# Reading a nanobody interface, swap by swap

The target is a tetratricopeptide repeat protein 7B-like sequence from the legume family, Fabaceae, possibly a single domain of the protein.

Target sequence: MAMTGKLFEAQSLNKEAFISYSISLSIEPDYIPSINSTAKLLIKLGMQSLPLARSFLMNALRLEPTNQDAWFNLGLVSKMEGSLQQAADCFQAAYELALSTPVQKFE

Starting nanobody: EVQLVESGGGLVQAGGSLRLSCAASGRSFFLYNMGWFRQAPGKERTFVARIWGLDGSTYYADSVKGRFTISRDNAKNTVYLQMNSLKPEDTAIYYCAAKRIRSLSDEYDYWGQGTQVTVSS

Modelled complex:
Amino acid sequence: MAMTGKLFEAQSLNKEAFISYSISLSIEPDYIPSINSTAKLLIKLGMQSLPLARSFLMNALRLEPTNQDAWFNLGLVSKMEGSLQQAADCFQAAYELALSTPVQKFE
Amino acid sequence: EVQLVESGGGLVQAGGSLRLSCAASGRSFFLYNMGWFRQAPGKERTFVARIWGLDGSTYYADSVKGRFTISRDNAKNTVYLQMNSLKPEDTAIYYCAAKRIRSLSDEYDYWGQGTQVTVSS
């Protein structure tokens, strides 16, 4: 289901992508890629969805405090909410993690 | 790079209250787990309470749950420990500590010098 959600995102089918990630998380609630992808979709939905996006990102950071994507997306949420210092701090954390990651783990 | 300064300790009678403060210099608490620890005379330092910087969620040692409240003021970059219904066994040096949220270590990286709390019978 996480792979299916990525396919829908590539086709700009955000509602279908969200459903696919939700199914993925019902099966494996701690699957960080689906948590991050869900948060990214919620960010795209706009200001109304930012509190929920933040909740997903905080869960991702509880599970994996070194997750670069989660820090970056939390920066985006903070920026959109007007918390510019928090956004800068989050982006800096993501940048520092990118510099210190010795193994390619990107997909 | 973060300095922590505790204040608000003192002498209080059993059943009384105190509020400790921990002022941080440097980066905001948003990036940190902030905590309070205490060390009674002749004992090892033990956990009291912590607050997670990202969402403000709190966790307490069983011995203080219901009596102590950890809180923060992000504008002042300050963490508080409200201590109610104090008991003589709460007598200790209280330390503020900080750990980066992104750190994989279980150890707190930054420590204050401590503030004495003495609870008399």

Numbering is sequential along each chain. The target's site is mostly helical, with nonpolar Met58, Leu61 and Trp71 alongside charged Arg62, Asp89 and Glu96. Every structure and outcome here is a computer model's prediction, not a laboratory measurement. Each mutant is built on, and compared with, the best design so far, called the incumbent. All swaps are in the binder.

## Trp52Lys + Leu54Met + Ile101Met

Trp52 lies against target Leu61 and Arg62, Leu54 against target Met58, Leu61 and Trp71, and Ile101 against that same tryptophan. Can flexible chains do their work?

Predicted binding is reduced, and no reliable pose emerges. Lysine may be repelled by target Arg62, though any of the swaps could be responsible.

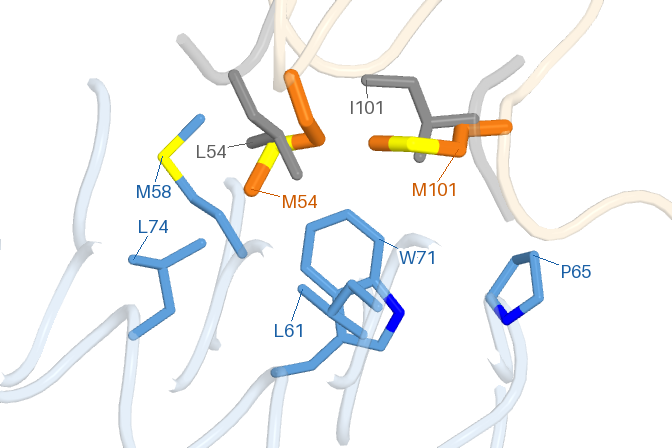
Leu54Met and Ile101Met near target Met58, Leu61 and Trp71, with old side chains gray, new ones orange and target residues blue. The close-ups each come from a single predicted structure, whose polar contacts are dashed; some don't hold up in repeat predictions, and the text doesn't count them.

## Leu31Ile + Asp55Leu + Leu104Phe

Leu31 touches target Trp71 and Asp89, Asp55 touches target Met58 and pairs with Arg62, and Leu104 meets target Thr66. What if all three positions carry new nonpolar shapes?

The mutant has reduced predicted binding and no dependable placement. Leucine cannot keep Asp55's salt bridge, a plausible cost.

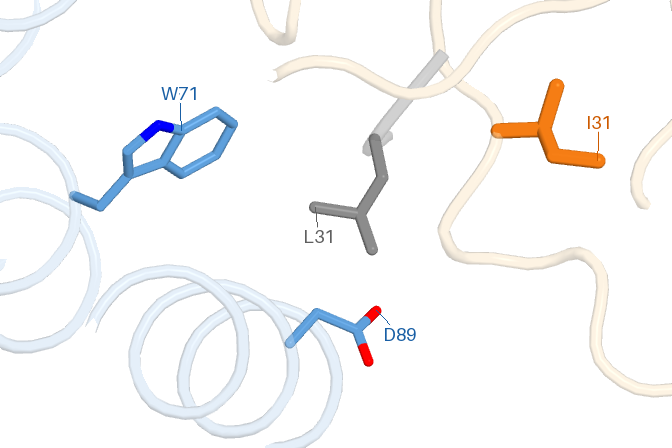
Leu31Ile, overlaid on the earlier pose, beside target Trp71 and Asp89.

## Leu54Gly + Asp55Ser + Ser57Gly

These CDR2 residues cover target Met58, Leu61, Trp71 and Arg62, the last receiving a hydrogen bond from Ser57. How do smaller replacements fare?

They reduce predicted binding, leaving the pose uncertain. Packing and charge pairing are probably sacrificed together, and glycines may loosen the loop.

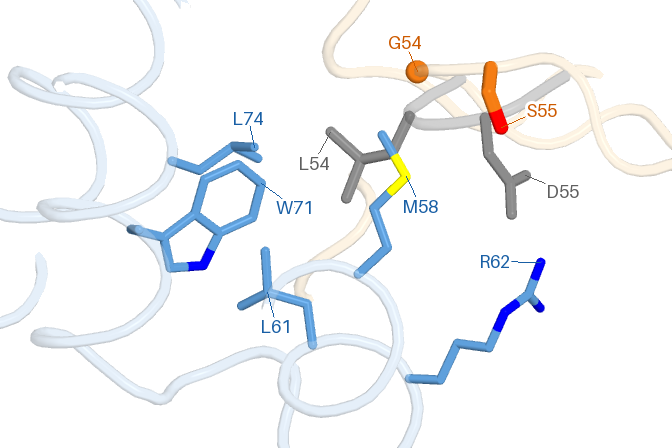
Leu54Gly and Asp55Ser, overlaid on the earlier pose, near target Met58, Leu61 and Arg62.

## Ser28Ala + Phe30Thr + Leu31Tyr + Ser57Thr

Ser28 and Ser57 hydrogen-bond to target Asp89 and Arg62 respectively. Phe30 rests on target Gln86 and Cys90, and Leu31 on target Trp71 and Asp89. What follows from changing all four?

Predicted binding is reduced, with no trustworthy pose. Losing Ser28's hydroxyl and Phe30's ring may weaken CDR1's hold.

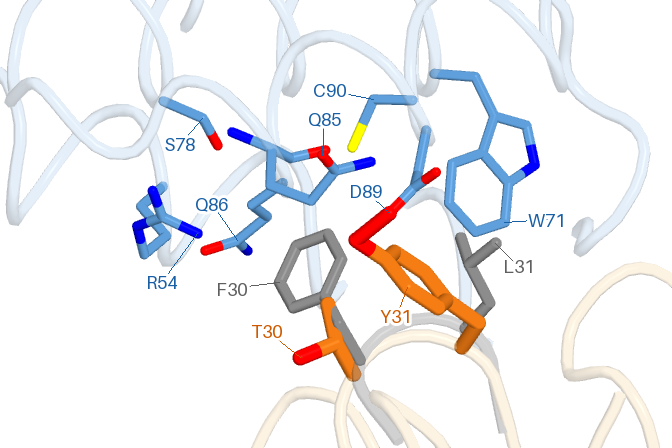
Leu31Tyr and Phe30Thr near target Trp71, Gln86, Asp89 and Cys90.

## Arg27Lys + Arg102Ile

Both arginines form salt bridges with target Glu96, and Arg102 also leans on target Trp71. What happens without them?

Predicted binding is improved, and this mutant becomes the incumbent. Lys27 makes no lasting contact, Ile102 packs against target Trp71 and Leu97, and the binder's Arg100 takes over the bridge to Glu96. The design seems to gain nonpolar packing while keeping a charge pair.

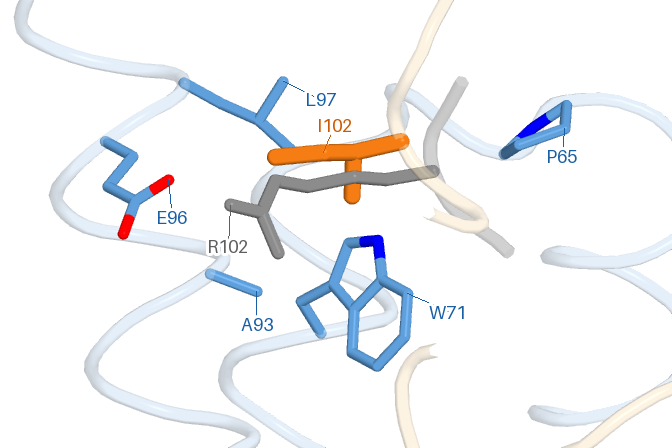
Arg102Ile among target Trp71, Ala93, Glu96 and Leu97.

## Ser28Asp + Leu31Ile + Leu104His

Ser28 now only grazes target Asp89, while Leu31 contacts target Trp71 and Asp89, and Leu104 target Thr66. How will this trio of swaps do?

Predicted binding is sharply reduced, and the model settles on no pose. One suspect is repulsion between the new aspartate and target Asp89.

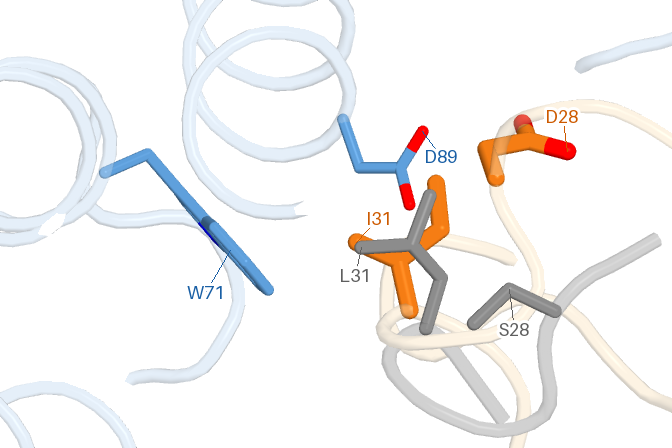
Leu31Ile and Ser28Asp beside target Trp71 and Asp89.

## Phe30Leu + Leu31Asn + Trp52Arg + Ile101Leu

Phe30 covers target Gln86 and Cys90, Leu31 and Ile101 share target Trp71, and Trp52 meets target Leu61 and Arg62. Are these contacts replaceable?

Here predicted binding is greatly reduced, without a credible pose. Two aromatic rings disappear, and the new arginine may repel target Arg62.

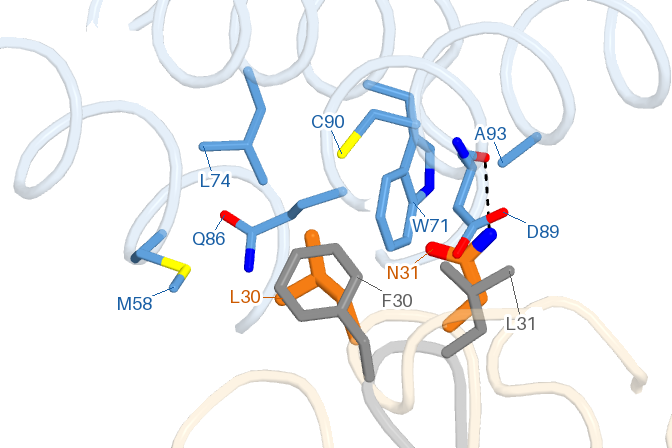
Phe30Leu and Leu31Asn near target Trp71, Gln86 and Asp89.

## Leu31Tyr + Leu54Pro + Arg100His + Leu104Asn

The three leucines touch target Trp71, Asp89, Leu61 and Thr66 between them, and Arg100 pairs with target Glu96. What does this combination bring?

It brings a large reduction in predicted binding and an unresolved pose. Mostly neutral histidine likely gives up the salt bridge, and proline may distort CDR2.

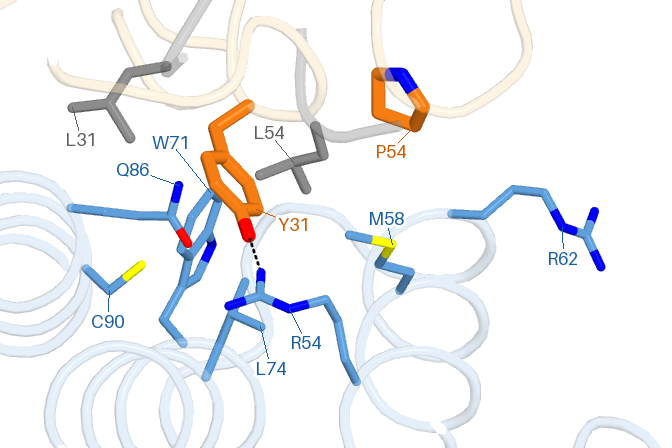
Leu31Tyr and Leu54Pro near target Met58, Trp71 and Leu74.

## Ser28Asn + Phe30Tyr + Leu54Ser

Ser28 brushes target Asp89, Phe30 lies on target Gln86 and Cys90, and Leu54 on target Leu61 and Trp71. Does greater polarity suit these spots?

Predicted binding is strongly reduced, and no pose is dependable. Serine is probably too small and polar to replace Leu54, but the swaps cannot be judged separately.

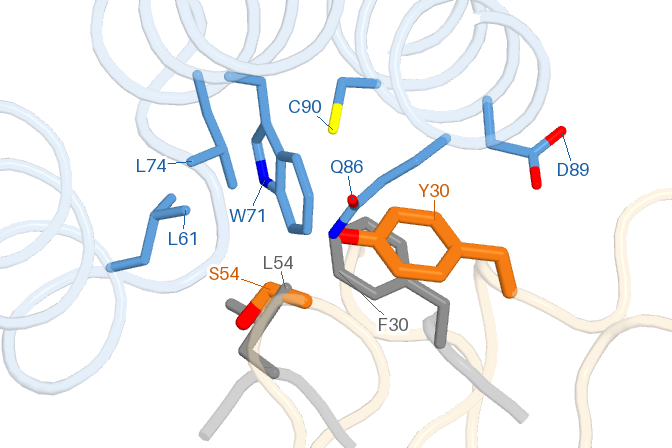
Phe30Tyr and Leu54Ser near target Leu61, Trp71 and Gln86.

## Leu31Met + Trp52Phe + Ser57Ile

Leu31 meets target Trp71 and Asp89, Trp52 meets target Leu61 and Arg62, and Ser57 hydrogen-bonds to that arginine. What comes of three nonpolar replacements?

The result is improved predicted binding and a new incumbent. Met31 keeps both contacts, Phe52 and Ile57 pack on target Arg62, and the binder's Leu54 reaches target Leu74. Arginine's carbon stem and flat head can accept such packing, which may explain part of the shared gain.

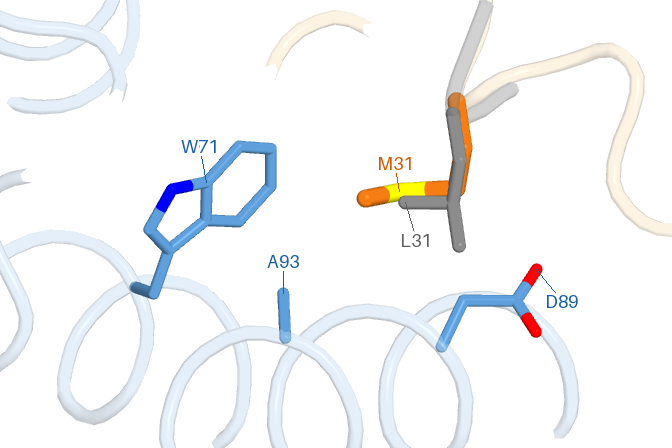
Leu31Met beside target Trp71, Asp89 and Ala93.

## Ser28Thr + Phe30Leu + Met31Phe + Ile102Val

Ser28 again hydrogen-bonds to target Asp89. Phe30 touches target Gln86 and Cys90, Met31 target Trp71 and Asp89, and Ile102 target Trp71 and Leu97. Is similar chemistry enough?

Predicted binding is heavily reduced, and the placement becomes unreliable. Shape may matter here, since phenylalanine is stiffer than methionine and valine shorter than isoleucine.

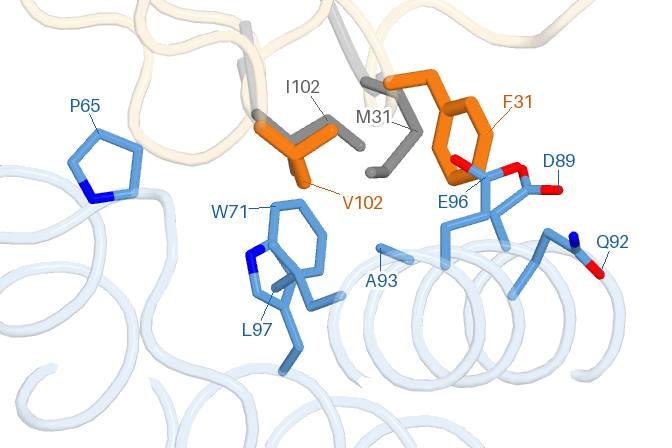
Ile102Val and Met31Phe near target Trp71, Asp89 and Leu97.

## Ser28Thr + Phe30Leu + Met31Leu

These CDR1 residues contact target Asp89, Gln86, Cys90 and Trp71. What if Ile102 stays and position 31 returns to leucine?

Again predicted binding is much reduced, with no convincing pose. Leucine served at 31 in earlier incumbents, so suspicion leans toward the two swaps shared with the previous mutant.

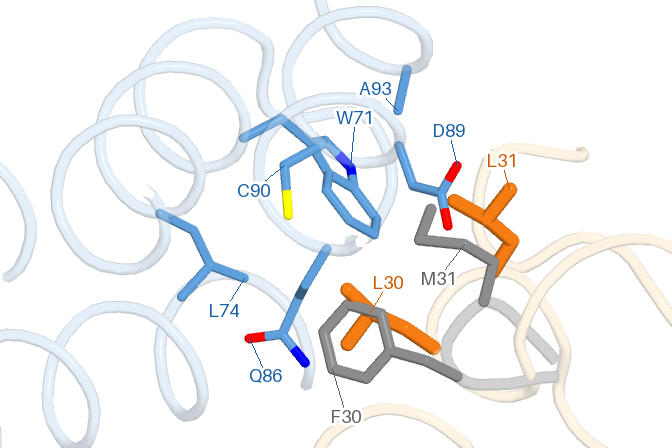
Met31Leu and Phe30Leu near target Trp71, Gln86 and Cys90.

## Ser28Gly + Phe52Tyr + Leu54Tyr

Ser28 bonds to target Asp89, Phe52 rests on target Arg62, and Leu54 nestles among target Met58, Leu61, Trp71 and Leu74. How do a glycine and two tyrosines compare?

Predicted binding is markedly reduced, and no firm pose appears. Tyrosine may crowd the space around position 54, while glycine has no hydroxyl to offer.

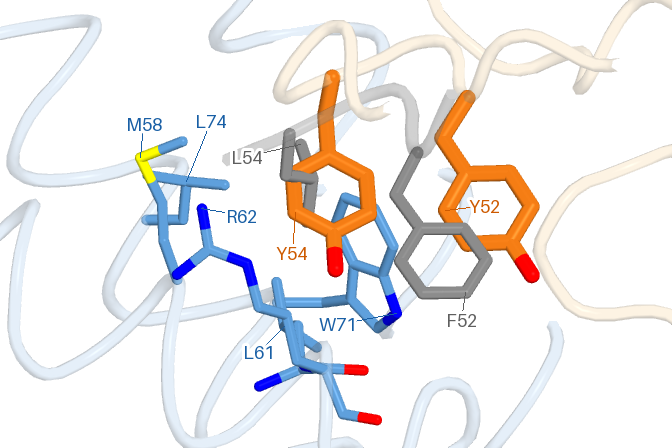
Leu54Tyr and Phe52Tyr near target Leu61, Arg62 and Trp71.

## Ser28Asn + Tyr59Val

Ser28 has its hydrogen bond to target Asp89, and Tyr59 just skims target Arg62. Do such small contacts count?

Predicted binding is reduced, although a pose survives. Asn28 touches target Asp89 without the hydrogen bond, and Val59 has no persistent partner. Either loss could explain the decline.

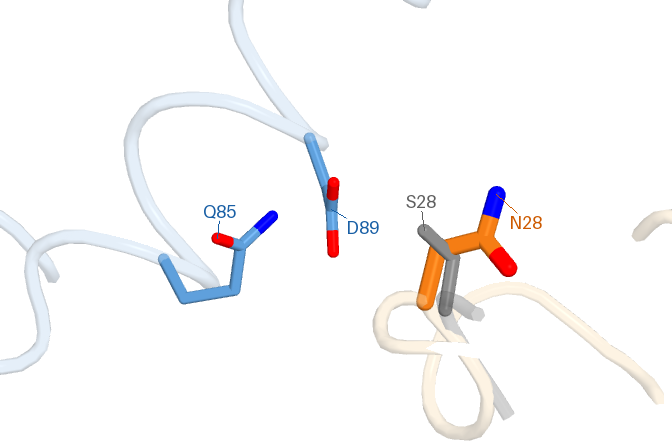
Ser28Asn beside target Gln85 and Asp89.

## Ser28Gln + Leu54His

Ser28 faces target Asp89, and Leu54 sits among target Met58, Leu61, Trp71 and Leu74. What do larger polar side chains offer?

They leave predicted binding severely reduced and the pose in doubt. Histidine likely suits this nonpolar patch poorly, and glutamine may overshoot serine's partner.

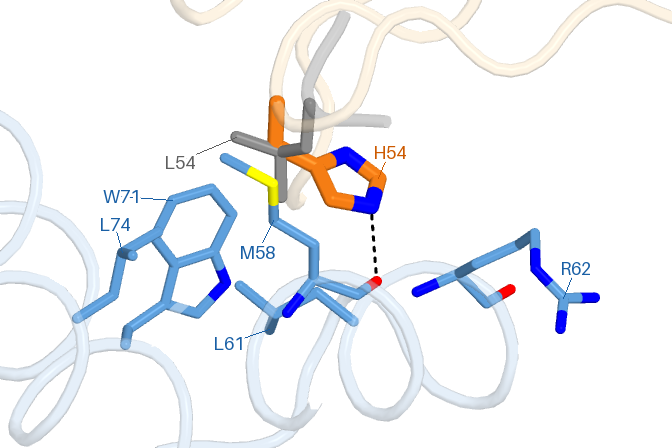
Leu54His among target Met58, Leu61, Trp71 and Leu74.

## Met31Leu + Ile101Val + Ile102Ala + Leu104Pro

Met31, Ile101 and Ile102 all press on target Trp71, with Ile102 also reaching target Leu97, while Leu104 meets target Thr66. What does a more compact set do?

Predicted binding is greatly reduced, with no assured placement. Shorter side chains probably uncover the tryptophan, and proline may bend CDR3.

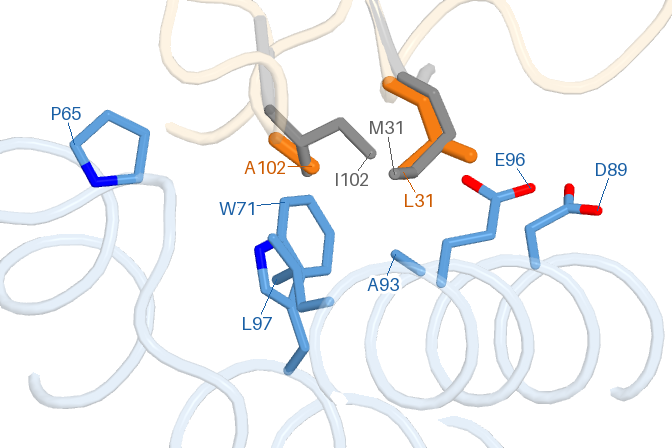
Ile102Ala and Met31Leu near target Trp71, Asp89 and Leu97.

## Phe30Tyr + Thr58Ala + Ile101Tyr + Leu104Ala

Phe30 contacts target Gln86 and Cys90, Ile101 target Trp71, and Leu104 target Thr66. The binder's Thr58 has no regular partner. Where do two tyrosines and two alanines lead?

Predicted binding is improved, making this the incumbent. Tyr30 packs on target Gln86 and Asp89 and hydrogen-bonds to the latter. Tyr101 lies against target Leu61, Pro65 and Trp71 and hydrogen-bonds to Leu61's backbone. Ala58 remains out of contact, and Ala104 scarcely reaches target Thr66. Elsewhere, Ile102 adds target Ala93 and Glu96, while Leu54 loses target Met58.

The tyrosines plausibly help by combining packing with hydrogen bonds, though neither is tested alone. Phe30Tyr also appears in an earlier losing mutant, so its context evidently matters.

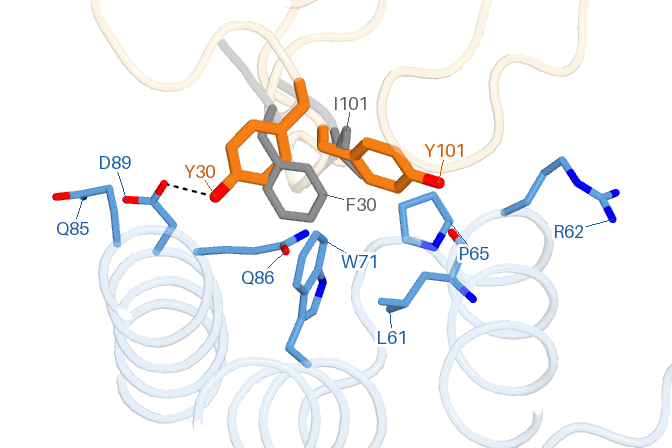
Ile101Tyr and Phe30Tyr near target Leu61, Pro65, Trp71, Gln86 and Asp89.

## Tyr30Gln + Phe52Gln + Tyr59Lys + Ile102Leu

Tyr30 engages target Gln86 and Asp89, Phe52 and, faintly, Tyr59 touch target Arg62, and Ile102 spans target Trp71, Ala93, Glu96 and Leu97. Can other side chains stand in?

Predicted binding is steeply reduced, and the pose is no longer credible. Removing three rings probably costs packing, and lysine brings positive charge toward target Arg62.

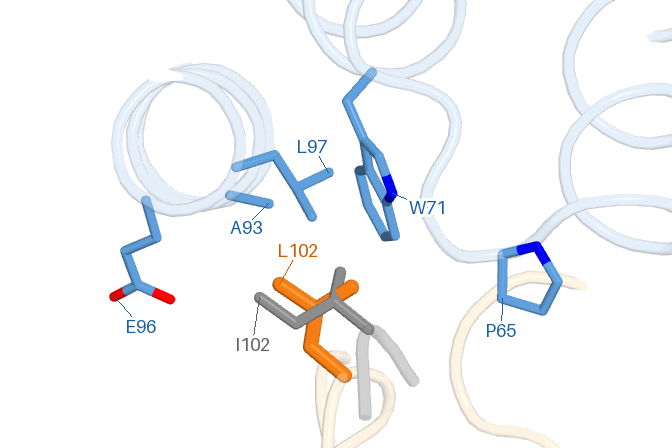
Ile102Leu among target Trp71, Ala93, Glu96 and Leu97.

## Tyr30Asp + Leu54Ala + Arg100Ser + Tyr101Asp

Tyr30 and Tyr101 hydrogen-bond to target Asp89 and Leu61 respectively, Leu54 packs on target Leu61, Trp71 and Leu74, and Arg100 pairs with target Glu96. What about smaller residues, two of them acidic?

This mutant shows greatly reduced predicted binding and no reliable pose. It likely loses both packing and a salt bridge while setting an acid against target Asp89.

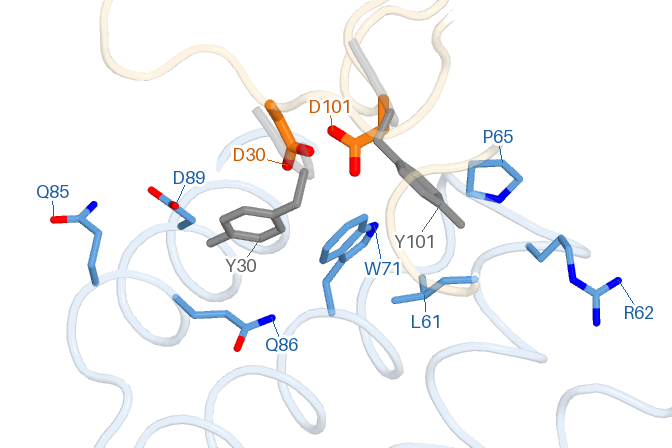
Tyr101Asp and Tyr30Asp, overlaid on the earlier pose, near target Leu61, Trp71 and Asp89.

## What the target wants

The best design overall carries Arg27Lys + Phe30Tyr + Leu31Met + Trp52Phe + Ser57Ile + Thr58Ala + Ile101Tyr + Arg102Ile + Leu104Ala. Its predicted binding is greatly improved over the start, with moderate confidence in the modelled interface.

Final nanobody: EVQLVESGGGLVQAGGSLRLSCAASGKSFYMYNMGWFRQAPGKERTFVARIFGLDGIAYYADSVKGRFTISRDNAKNTVYLQMNSLKPEDTAIYYCAAKRYISASDEYDYWGQGTQVTVSS

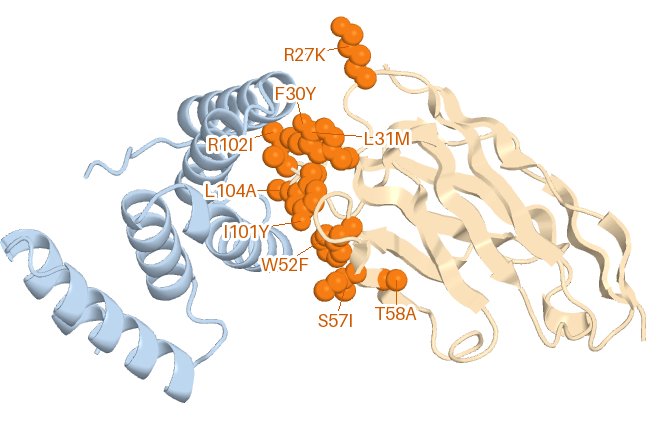
The final complex, with the target pale blue, the binder pale orange and side chains that differ from the start as orange spheres.

The predictions favor surrounding target Trp71 with nonpolar surface from binder Met31, Leu54, Tyr101 and Ile102. Around that core, they favor a partner for each target charge: the hydroxyls of Ser28 and Tyr30 for Asp89, Arg100 for Glu96, and Asp55 for Arg62, with Phe52 and Ile57 packing alongside. Tyrosine at 101 also supplies a hydrogen bond to the target's backbone.

Because swaps always come in groups, the warnings are inferences. Every mutant that replaces binder Ser28 or Leu54 fares worse, as does every one without an aromatic ring at 30 or 52. The predictions likewise argue against acids facing target Asp89, positive charges facing target Arg62, and shrinking the side chains that cover target Trp71.